The target is a universal stress protein from Bacteroidota, and the binder is a 92-residue minibinder.

Target sequence: MRRKILLPTDFSRNAWDAIAYAVDLFKNEACDFFILNVYDYTGFALDNINVPQAHNEYSKTVQEKSMKGLERILQQLSFRDEGSDHNYYTISKQDSLLSAIKEVVELKDIDLVIMGTKGDTDALNVSFGSNTVLIMEKIRNCPVMAIPPDTLYADPTEIVFPTSYKTHYKKRELGYLIDIAKLTNAPIRILHVETSKELNETQLNYKQLLEEYFADLEHSFHTLDKNDIGAAIELFVQSRNSGMIAFINKKHTFFGSIFSQPLVKELGTHSKIPVLALHDFRN

Starting binder sequence: EPRPEITVVIIFPDGERLEIEIRMPPGIVKESEVEVRINGYRIEVEVRLETEDGRRLIRIEVIIRDEDGRELVRRVVVVPADEPARVEVEVP

Structure prediction before any mutation:
């Protein structure tokens, strides 16, 4: 069936990198790409507009710039994406970025969000950066892939999946990790960062569960003995020239969450390679 | 060959106008959606490419809501895809 991919853009170079990455990653797949520009001028930029008529003219100007920007992206894609089974949809929306993405994900049944990690500091539109981390944290029913600046598509040599083995994994939660591994023929490297201890019985059971889920894929299990999980992941990725990181971001930890907000913030802010945040689908 | 241009004009009670221009490049774009909040209204425009009996058509839907989300206007217009179109919608 056709994949439904949401591509938010602030018209920055990094946003274009993310769009191009998505088109190339799925070049042989039937896709509906939803290109979304969100503009929110009710906050900071509008504080300097004291009369209603000036507010309305500003709103009209930003709306026109949004439509012009989306048109330019489509023109670039028409030259780049010839011959693929890809359909394009544009959405220009006055909203906050998080609210707009949540609504589009729900209304269009989006499978995956792909977006840049940086924005232009001079833009009047909502820019990425810390907003990408927020999107990775707050979008619960759709995986989110973050594309760093200056990323050109290449099949990942491997996909690193860091895990503590301390939470139960459902196969459907790993769906896009499994799909991308199949599409790219990339092996999955399950990485456990531990300071000293052997796995307890529960952790061994969850490791075996992952073995079963990845049985039809090339995969391997790895351990690094380090105190700092972010540093351990970076070391592993650099030493092996890994092409992508995928991790499950658990939103609710009543007790004992191992991968908290620090990991999603660390990877969303600092990764030099694409990062796929997989979410807990609560049915 | 010229590309169809869709212009939607929203006319507010005080006579102020908002013009939304949408172009549907042939071949790759199936739908364009625009949402604008202005003058206490939420304006939603959807322009979608459709085929009926072998003819290419563009369906234009305009929905105007108040601040509370209550629908005030819904207008649907279907036009040939190879011609420019102008749709005017008055806010009550």
């Amino acid at each position: 069936m056709r994949r439904k991919i949401l591509l938010p853009t602030d018209f920055s170079r990094n946003a274009w990198d993310a769009i191009a990455y998505a088109v190339d990653l799925f070049k042989n797949e039937a896709c509906d790409f939803f290109i979304l520009n969100v503009y929110d001028y009710t906050g900071f930029a509008l504080d300097n507009i004291n009369v209603p008529q000036a507010h309305n003219e500003y709103s009209k100007t930003v709306q026109e710039k949004s439509m012009k920007g989306l048109e330019r992206i489509l023109q670039q894609l028409s030259f780049r994406d010839e011959g693929s089974d890809h359909n394009y949809y544009t959405i220009s929306k006055q909203d906050s970025l998080l609210s707009a993405i949540k609504e589009v994900v729900e209304l269009k049944d989006i499978d995956l969000v792909i977006m840049g990690t940086k924005g232009d500091t001079d833009a009047l539109n909502v820019s990425f950066g810390s907003n990408t981390v927020l999107i990775m944290e707050k979008i619960r029913n759709c995986p989110v892939m973050a594309i760093p600046p200056d990323t050109l598509y290449a099949d990942p040599t491997e996909i690193v999946f860091p895990t503590s083995y301390k939470t139960h994994y459902k196969k459907r939660e790993l769906g896009y990790l499994i799909d991308i591994a199949k599409l790219t023929n990339a092996p999955i490297r399950i990485l456990h960062v531990e300071t000293s201890k052997e796995l307890n019985e529960t952790q061994l059971n969850y490791k075996q569960l992952l073995e079963e889920y990845f049985a039809d894929l090339e995969h391997s299990f790895h351990t690094l003995d380090k105190n700092d999980i972010g540093a351990a992941i970076e070391l592993f990725v650099q030493s092996r020239n890994s092409g992508m990181i995928a991790f499950i971001n658990k939103k609710h930890t009543f007790f004992g969450s191992i991968f908290s907000q620090p990991l999603v913030k660390e990877l969303g802010t600092h990764s030099k390679i694409p990062v796929l945040a997989l979410h807990d689908f609560r049915n | 060959e010229p590309r169809p241009e869709i212009t939607v004009v929203i006319i507010f009670p005080d006579g102020e106008r908002l013009e939304i221009e949408i172009r549907m490049p042939p071949g790759i774009v199936k739908e364009s959606e625009v949402e604008v909040r202005i003058n206490g209204y939420r304006i939603e425009v959807e322009v979608r490419l459709e085929t009926e009996d072998g003819r290419r058509l563009i369906r234009i839907e305009v929905i105007i809501r108040d601040e509370d989300g209550r629908e005030l206007v819904r207008r649907v217009v279907v036009v040939p895809a190879d011609e420019p179109a102008r749709v005017e919608v008055e806010v009550p």

Every structure and every verdict on binding below is computed, not measured.

## Variant 1: E35->F and R37->L

Both replacements sit in the binder's third strand. Together they are predicted to impair binding severely, so the starting design remains the best design so far. In that design, the backbone of binder E35 pairs with target S92 and Q94, while its side chain forms a salt bridge with target K93. Binder R37 lies against target Q94 and also bonds to it through its backbone. The variant has no reliable predicted placement, so its new contacts cannot be read. The loss of two charged side chains, one of them paired with a lysine, may contribute.

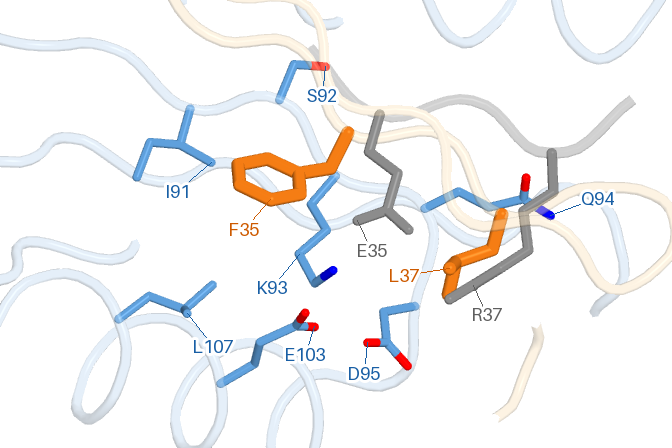
Binder E35->F and R37->L, with old side chains in gray, new ones in orange and target residues including S92, K93, Q94 and E103 in blue. Only one of the repeated predictions is pictured each time, with dashes for its possible hydrogen bonds; the text follows the consensus of the predictions, so the two can differ.

## Variant 2: R17->Q, V34->A and R37->A

These replacements touch strand 2 (R17) and strand 3 (V34 and R37). Predicted binding is far weaker, and the starting design is kept. Before the change, binder R17 reaches target K60 through its backbone, V34 rests on target M67 and S92, and R37 covers target Q94. Again the model finds no dependable pose. Alanine is smaller than either side chain it replaces, so lost contact area is a plausible cause, but the three changes cannot be separated.

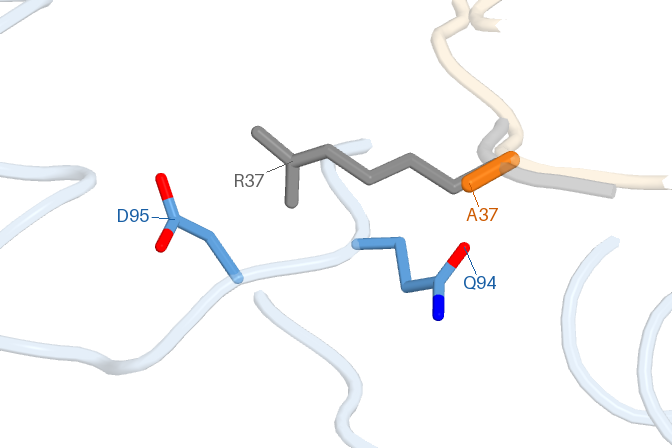
Binder R37->A, shown near target Q94 and D95.

## Variant 3: K30->E and E33->H

K30 is in the loop leading into strand 3, and E33 is within that strand. The calculation strongly disfavors the pair, which is not carried forward. Binder K30 normally lies against target N87 and Y89 and pairs by backbone with Y88. Binder E33 pairs by backbone with target T90 and S92, covers I91 and forms a salt bridge with K108. Histidine is a poorer partner than glutamate for a lysine, which may matter here. With no trustworthy pose for the variant, that stays a guess.

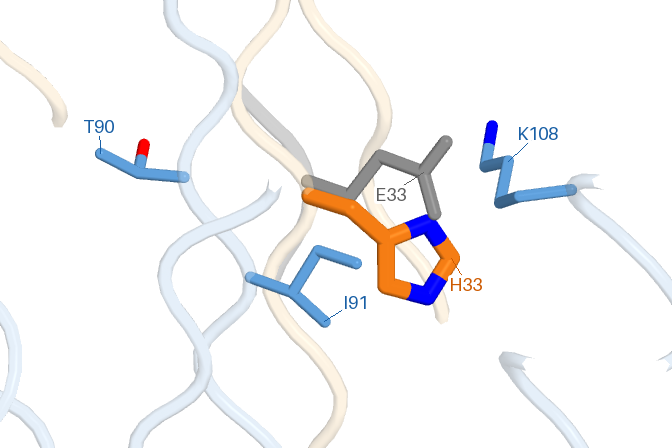
Binder E33->H, shown with target T90, I91 and K108.

## Variant 4: E31->W and E35->P

Both positions are in strand 3. This variant is predicted to bind far more weakly than the starting design, which stays in place. Binder E31 begins with a backbone pairing to target T90, contact with Y89 and a salt bridge to K108; E35 has its pairings with S92 and Q94 and its salt bridge to K93. No credible pose emerges after the change. Proline is generally a poor fit inside a paired strand, so it is a reasonable suspect, though the tryptophan arrives with it.

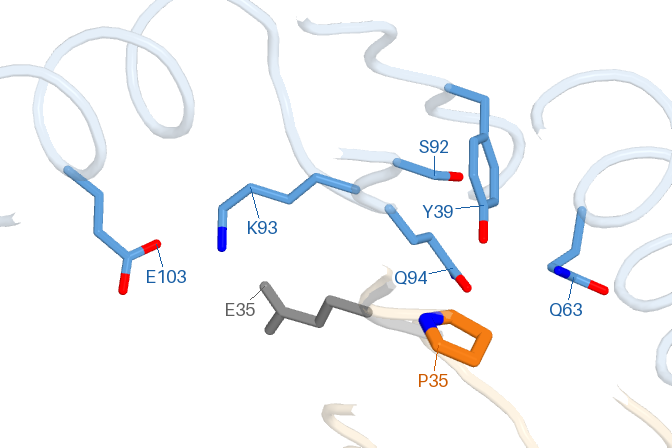
Binder E35->P, laid onto the earlier design's pose, near target Y39, S92, K93 and Q94.

## Variant 5: R17->Q and E31->L

Here a strand 2 arginine and a strand 3 glutamate both become uncharged. Predicted binding is much weaker, and the best design so far does not change. Binder R17 uses its backbone to reach target K60, whereas the side chain of E31 forms the salt bridge with target K108. Leucine cannot make that salt bridge, which may be part of the cost. The model gives no firm placement, so the contacts cannot settle the matter.

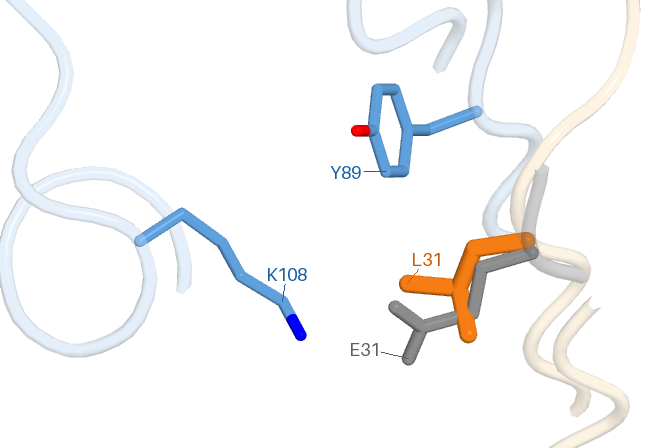
Binder E31->L, shown beside target Y89 and K108.

## Variant 6: E31->N and E35->D

These are milder strand 3 replacements: one removes a charge and the other shortens an acid. Even so, the calculation ranks the variant far below the starting design, which is retained. This time the pose is readable. Binder N31 keeps target Y89 and T90 but loses the salt bridge to K108. D35 keeps its pairings with S92 and Q94 and its salt bridge to K93, but loses a backbone bond to Y39. Elsewhere, binder L18 comes away from target K60. The missing charge pair at position 31 may account for some of the drop.

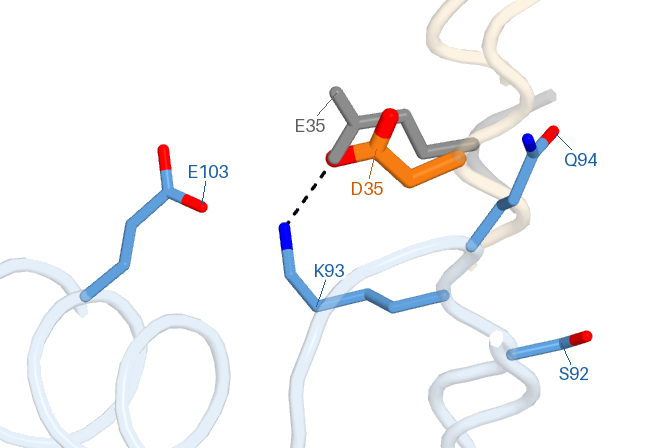
Binder E35->D, shown with target S92, K93, Q94 and E103.

## Variant 7: E16->R and E33->P

E16 is in strand 2, and E33 is in the middle of strand 3. The pair is predicted to impair binding severely, and the starting design stands. Binder E16 bonds to target N56 and forms a salt bridge with K60, although it also sits near the like-charged E57. Arginine would place a positive charge near K60, and proline suits a paired strand badly. Either could explain the result, but no reliable pose is available to tell them apart.

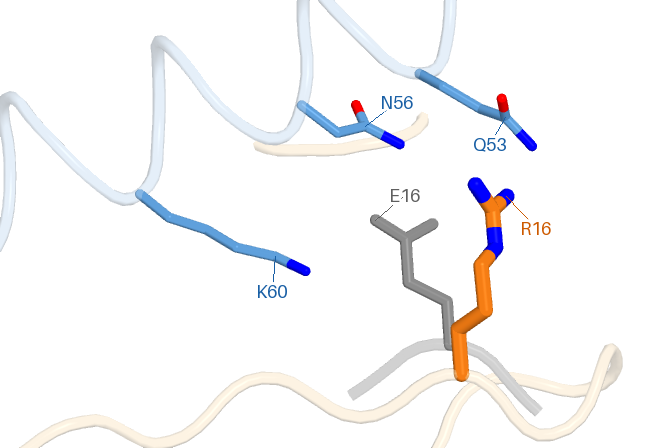
Binder E16->R, laid onto the earlier design's pose, near target Q53, N56 and K60.

## Variant 8: P4->I and E21->K

P4 is in strand 1 and has no steady contact with the target; E21, in strand 2, only grazes target M67. Predicted binding is stronger, and this variant becomes the best design so far. I4 still makes no steady contact. K21 gains a bond to target Q63, but through its backbone, so lysine's charge does not directly explain it. Binder I22 now rests on target M67, and R37 forms a salt bridge with D95, while E16 gives up its salt bridge to K60. The gain belongs to the pair, since neither replacement is tested alone.

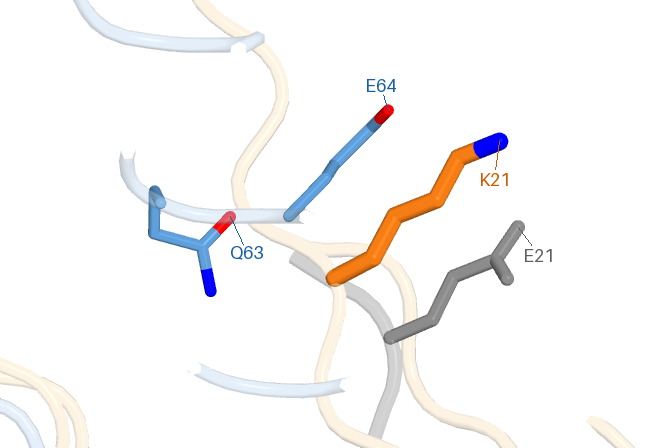
Binder E21->K, shown near target Q63 and E64.

## Variant 9: V34->L and R42->A

V34 is in strand 3 and R42 in strand 4. The calculation disfavors this variant by a wide margin, so both residues revert. In the best design so far, binder V34 lies against target Q63, while R42 forms a salt bridge with E103 despite sitting close to K93. Alanine cannot form that salt bridge, and leucine is bulkier than valine. With no settled pose, neither effect can be confirmed.

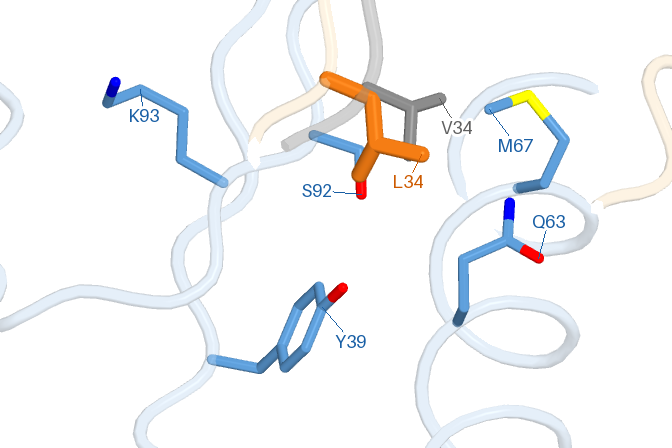
Binder V34->L, laid onto the earlier design's pose, near target Q63, M67 and S92.

## Variant 10: E16->V, I22->T and K30->M

This variant alters two strand 2 positions and the loop before strand 3. It is predicted to bind far more weakly and is dropped. Binder V16 barely meets target N56, much as E16 did, and M30 keeps every contact K30 had with target N87, Y88 and Y89. The clearer change is at position 22, where T22 only brushes the M67 that I22 had covered. Threonine is smaller and more polar than isoleucine, a likely poor exchange beside methionine. Binder I20 and I38 also lose contacts, and E31 loses its salt bridge to K108.

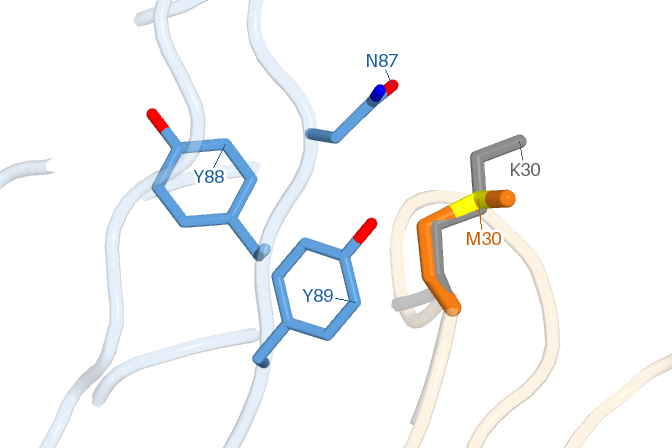
Binder K30->M, shown with target N87, Y88 and Y89.

## Variant 11: K30->D and E35->H

The loop lysine becomes an acid, and the strand 3 glutamate becomes histidine. Predicted binding falls steeply, and the best design so far is unchanged. Binder D30 keeps its contacts with target N87, Y88 and Y89. H35 still pairs with S92 and Q94 and covers K93, but the salt bridge to K93 and the backbone bond to Y39 are gone. Nearby, binder I28 loses its backbone pairing with Y88. Losing the charge pair may hurt, yet the contacts hardly explain so large a fall.

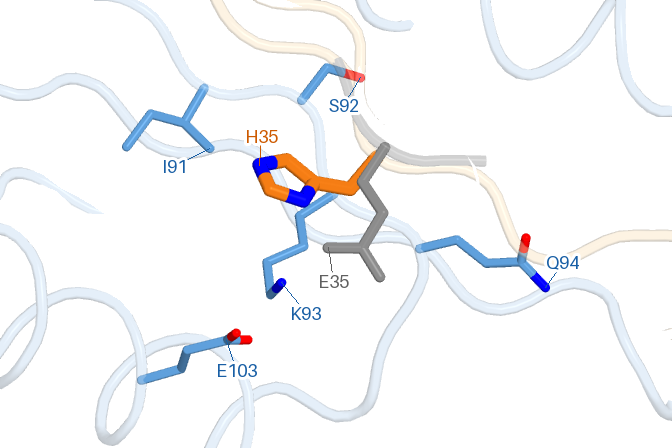
Binder E35->H, shown with target S92, K93, Q94 and E103.

## Variant 12: E16->H and E33->I

One replacement is in strand 2 and the other in strand 3. Predicted binding is about level with the best design so far, which is kept. Binder E16 had only loose contact with target P52, Q53 and N56, and H16 has none that is steady. I33 preserves the backbone pairings with T90 and S92 and still covers I91, but gives up the salt bridge to K108. Greasy contact with I91 may offset that lost charge pair.

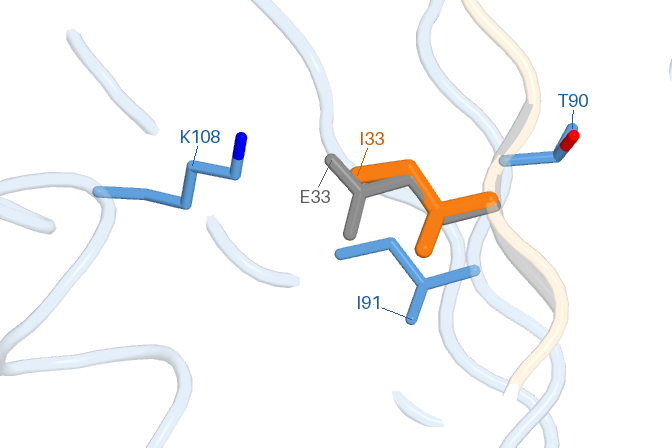
Binder E33->I, shown with target T90, I91 and K108.

## Variant 13: V36->L and I58->V

V36 is in strand 3, while I58 is in strand 5, away from any steady target contact. The calculation favors this variant, which is carried forward as the new best design so far. Binder V36 had only light contact with target Y39, S59, Q63 and Q94; L36 rests firmly on Q63. Leucine's extra size is a likely reason. E16 also regains its salt bridge to K60, and V34 meets M67, although K21 and R37 lose bonds to Q63 and D95. V58 still makes no steady contact, but its effect is not isolated.

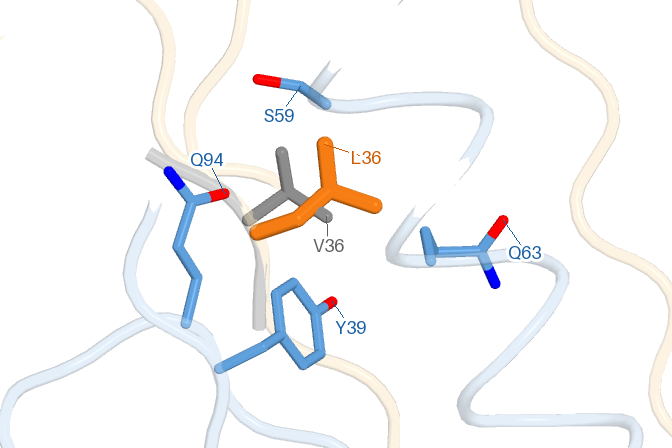
Binder V36->L, shown with target Y39, S59, Q63 and Q94.

## Variant 14: E31->F, E35->L and I38->L

All three replacements are in strand 3, and two of them swap acids for greasy residues. Predicted binding is weaker, so none is kept. Binder F31 and L35 hold their backbone pairings and still cover target Y89 and K93, but their salt bridges to K108 and K93 disappear. L38 stays on N56 but leaves K60. Losing two charge pairs at once is a plausible reason, though the trio cannot be divided.

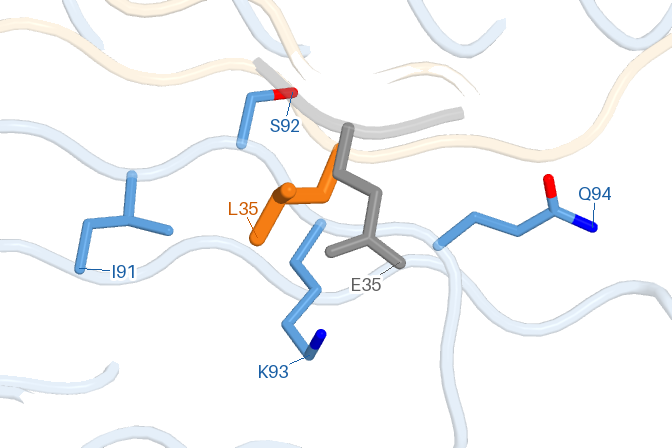
Binder E35->L, shown with target I91, S92, K93 and Q94.

## Variant 15: R3->N, E35->H and R37->F

R3 is in the loop near the binder's start; the other two positions are in strand 3. Predicted binding is stronger, and all three replacements join the best design so far. On paper there are losses: N3 gives up a salt bridge with target E71, and H35 gives up the one with K93 while keeping its backbone pairings. F37 keeps its backbone bond to Q94 and newly covers target Y41. Contact between two aromatic rings may help repay the lost charges, but no single replacement can claim the gain.

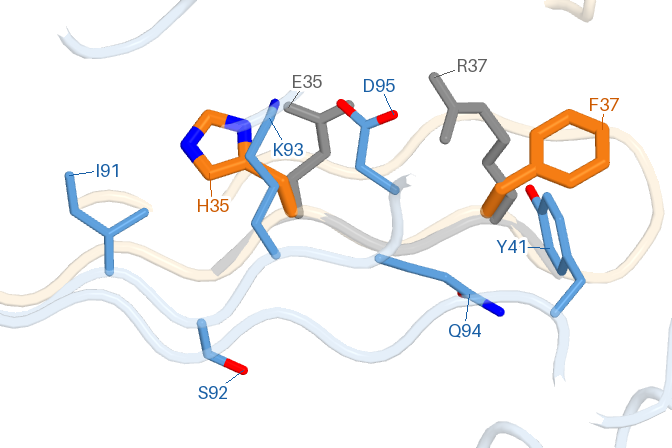
Binder E35->H and R37->F, shown with target Y41, S92, K93 and Q94.

## Variant 16: L18->K and I38->L

These positions, in strands 2 and 3, both lie against target K60. The variant is predicted to impair binding, and the best design so far holds. Binder K18 gains a bond to target Q63 and a salt bridge with E64, yet now sets one lysine against another at K60. L38 keeps its contacts with N56 and K60. Meanwhile, F37 leaves Y41. The like charges at position 18 may outweigh the new bonds.

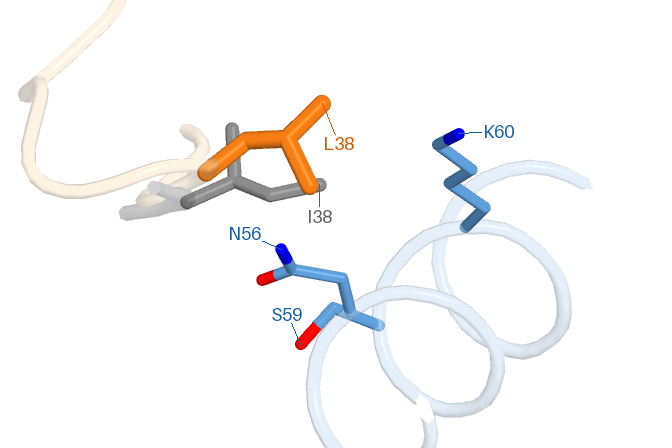
Binder I38->L, shown with target N56, S59 and K60.

## Variant 17: R17->E and I28->L

R17 is in strand 2, and I28 is in the loop before strand 3. The calculation finds almost no difference, so the replacements are not adopted. Binder E17 keeps its backbone bond to target K60, which does not depend on the side chain. L28 keeps its contacts with L77, S78 and Y88, as might be expected from a greasy side chain of similar size.

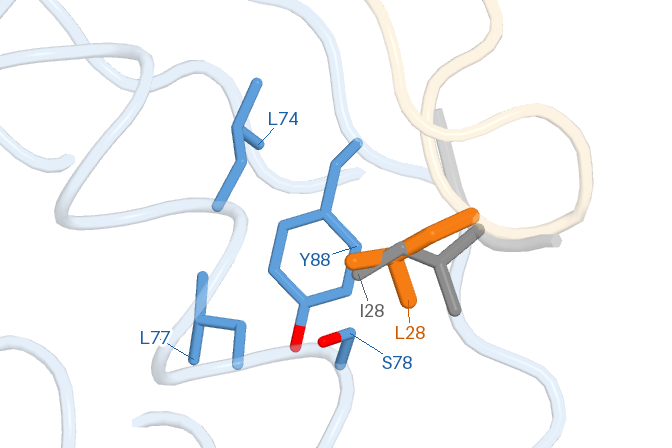
Binder I28->L, shown with target L74, L77, S78 and Y88.

## The final design

The best design overall is the one reached with R3->N, E35->H and R37->F, which also carries P4->I, E21->K, V36->L and I58->V. Its predicted binding is far stronger than the starting design's, and its predicted pose is confident.

Final binder sequence: EPNIEITVVIIFPDGERLEIKIRMPPGIVKESEVHLFINGYRIEVEVRLETEDGRRLVRIEVIIRDEDGRELVRRVVVVPADEPARVEVEVP

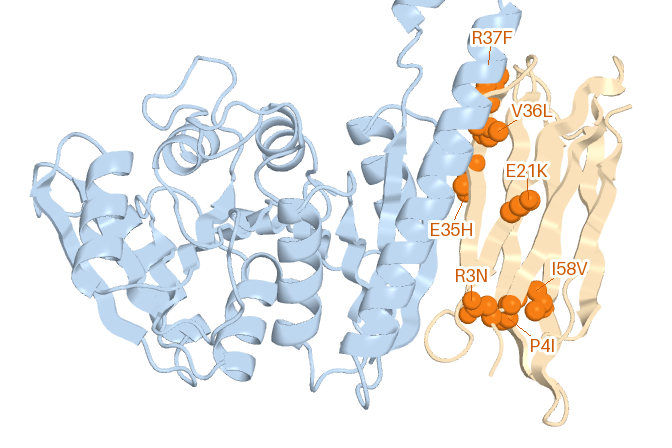
The whole final complex, with the target in pale blue, the binder in pale orange and the side chains that differ from the start as orange spheres.

## What this target wants from a binder

The predictions favor a binder whose third strand pairs by backbone with target T90, S92 and Q94. Proline at binder position 33 or 35 goes with a severe predicted loss, though never tested alone.

Toward target Q63, M67, L74 and L77, the favored side chains are greasy: I20, I22, V34, L36 and I28. Size matters: L36 appears in an improved variant, while alanine and leucine at 34 and threonine at 22 all appear in poor ones. I28 tolerates leucine.

Charge needs more care. Keep E31, since every replacement there comes with weaker predicted binding, possibly through K108. E33 is less strict, because isoleucine comes out level. At 35, histidine appears in both a poor and an improved variant, so its partners matter. At 37, phenylalanine beside Y41 looks promising, whereas leucine and alanine accompany severe losses. Keep K30, whose replacements all fare badly even when its contacts survive.

Near target K60, avoid adding positive charge: E16->R and L18->K both appear in weaker variants. R17 works through its backbone; glutamate is tolerated there, but glutamine appears only in failing combinations. Most of these lessons come from grouped replacements, so single changes are the natural next test.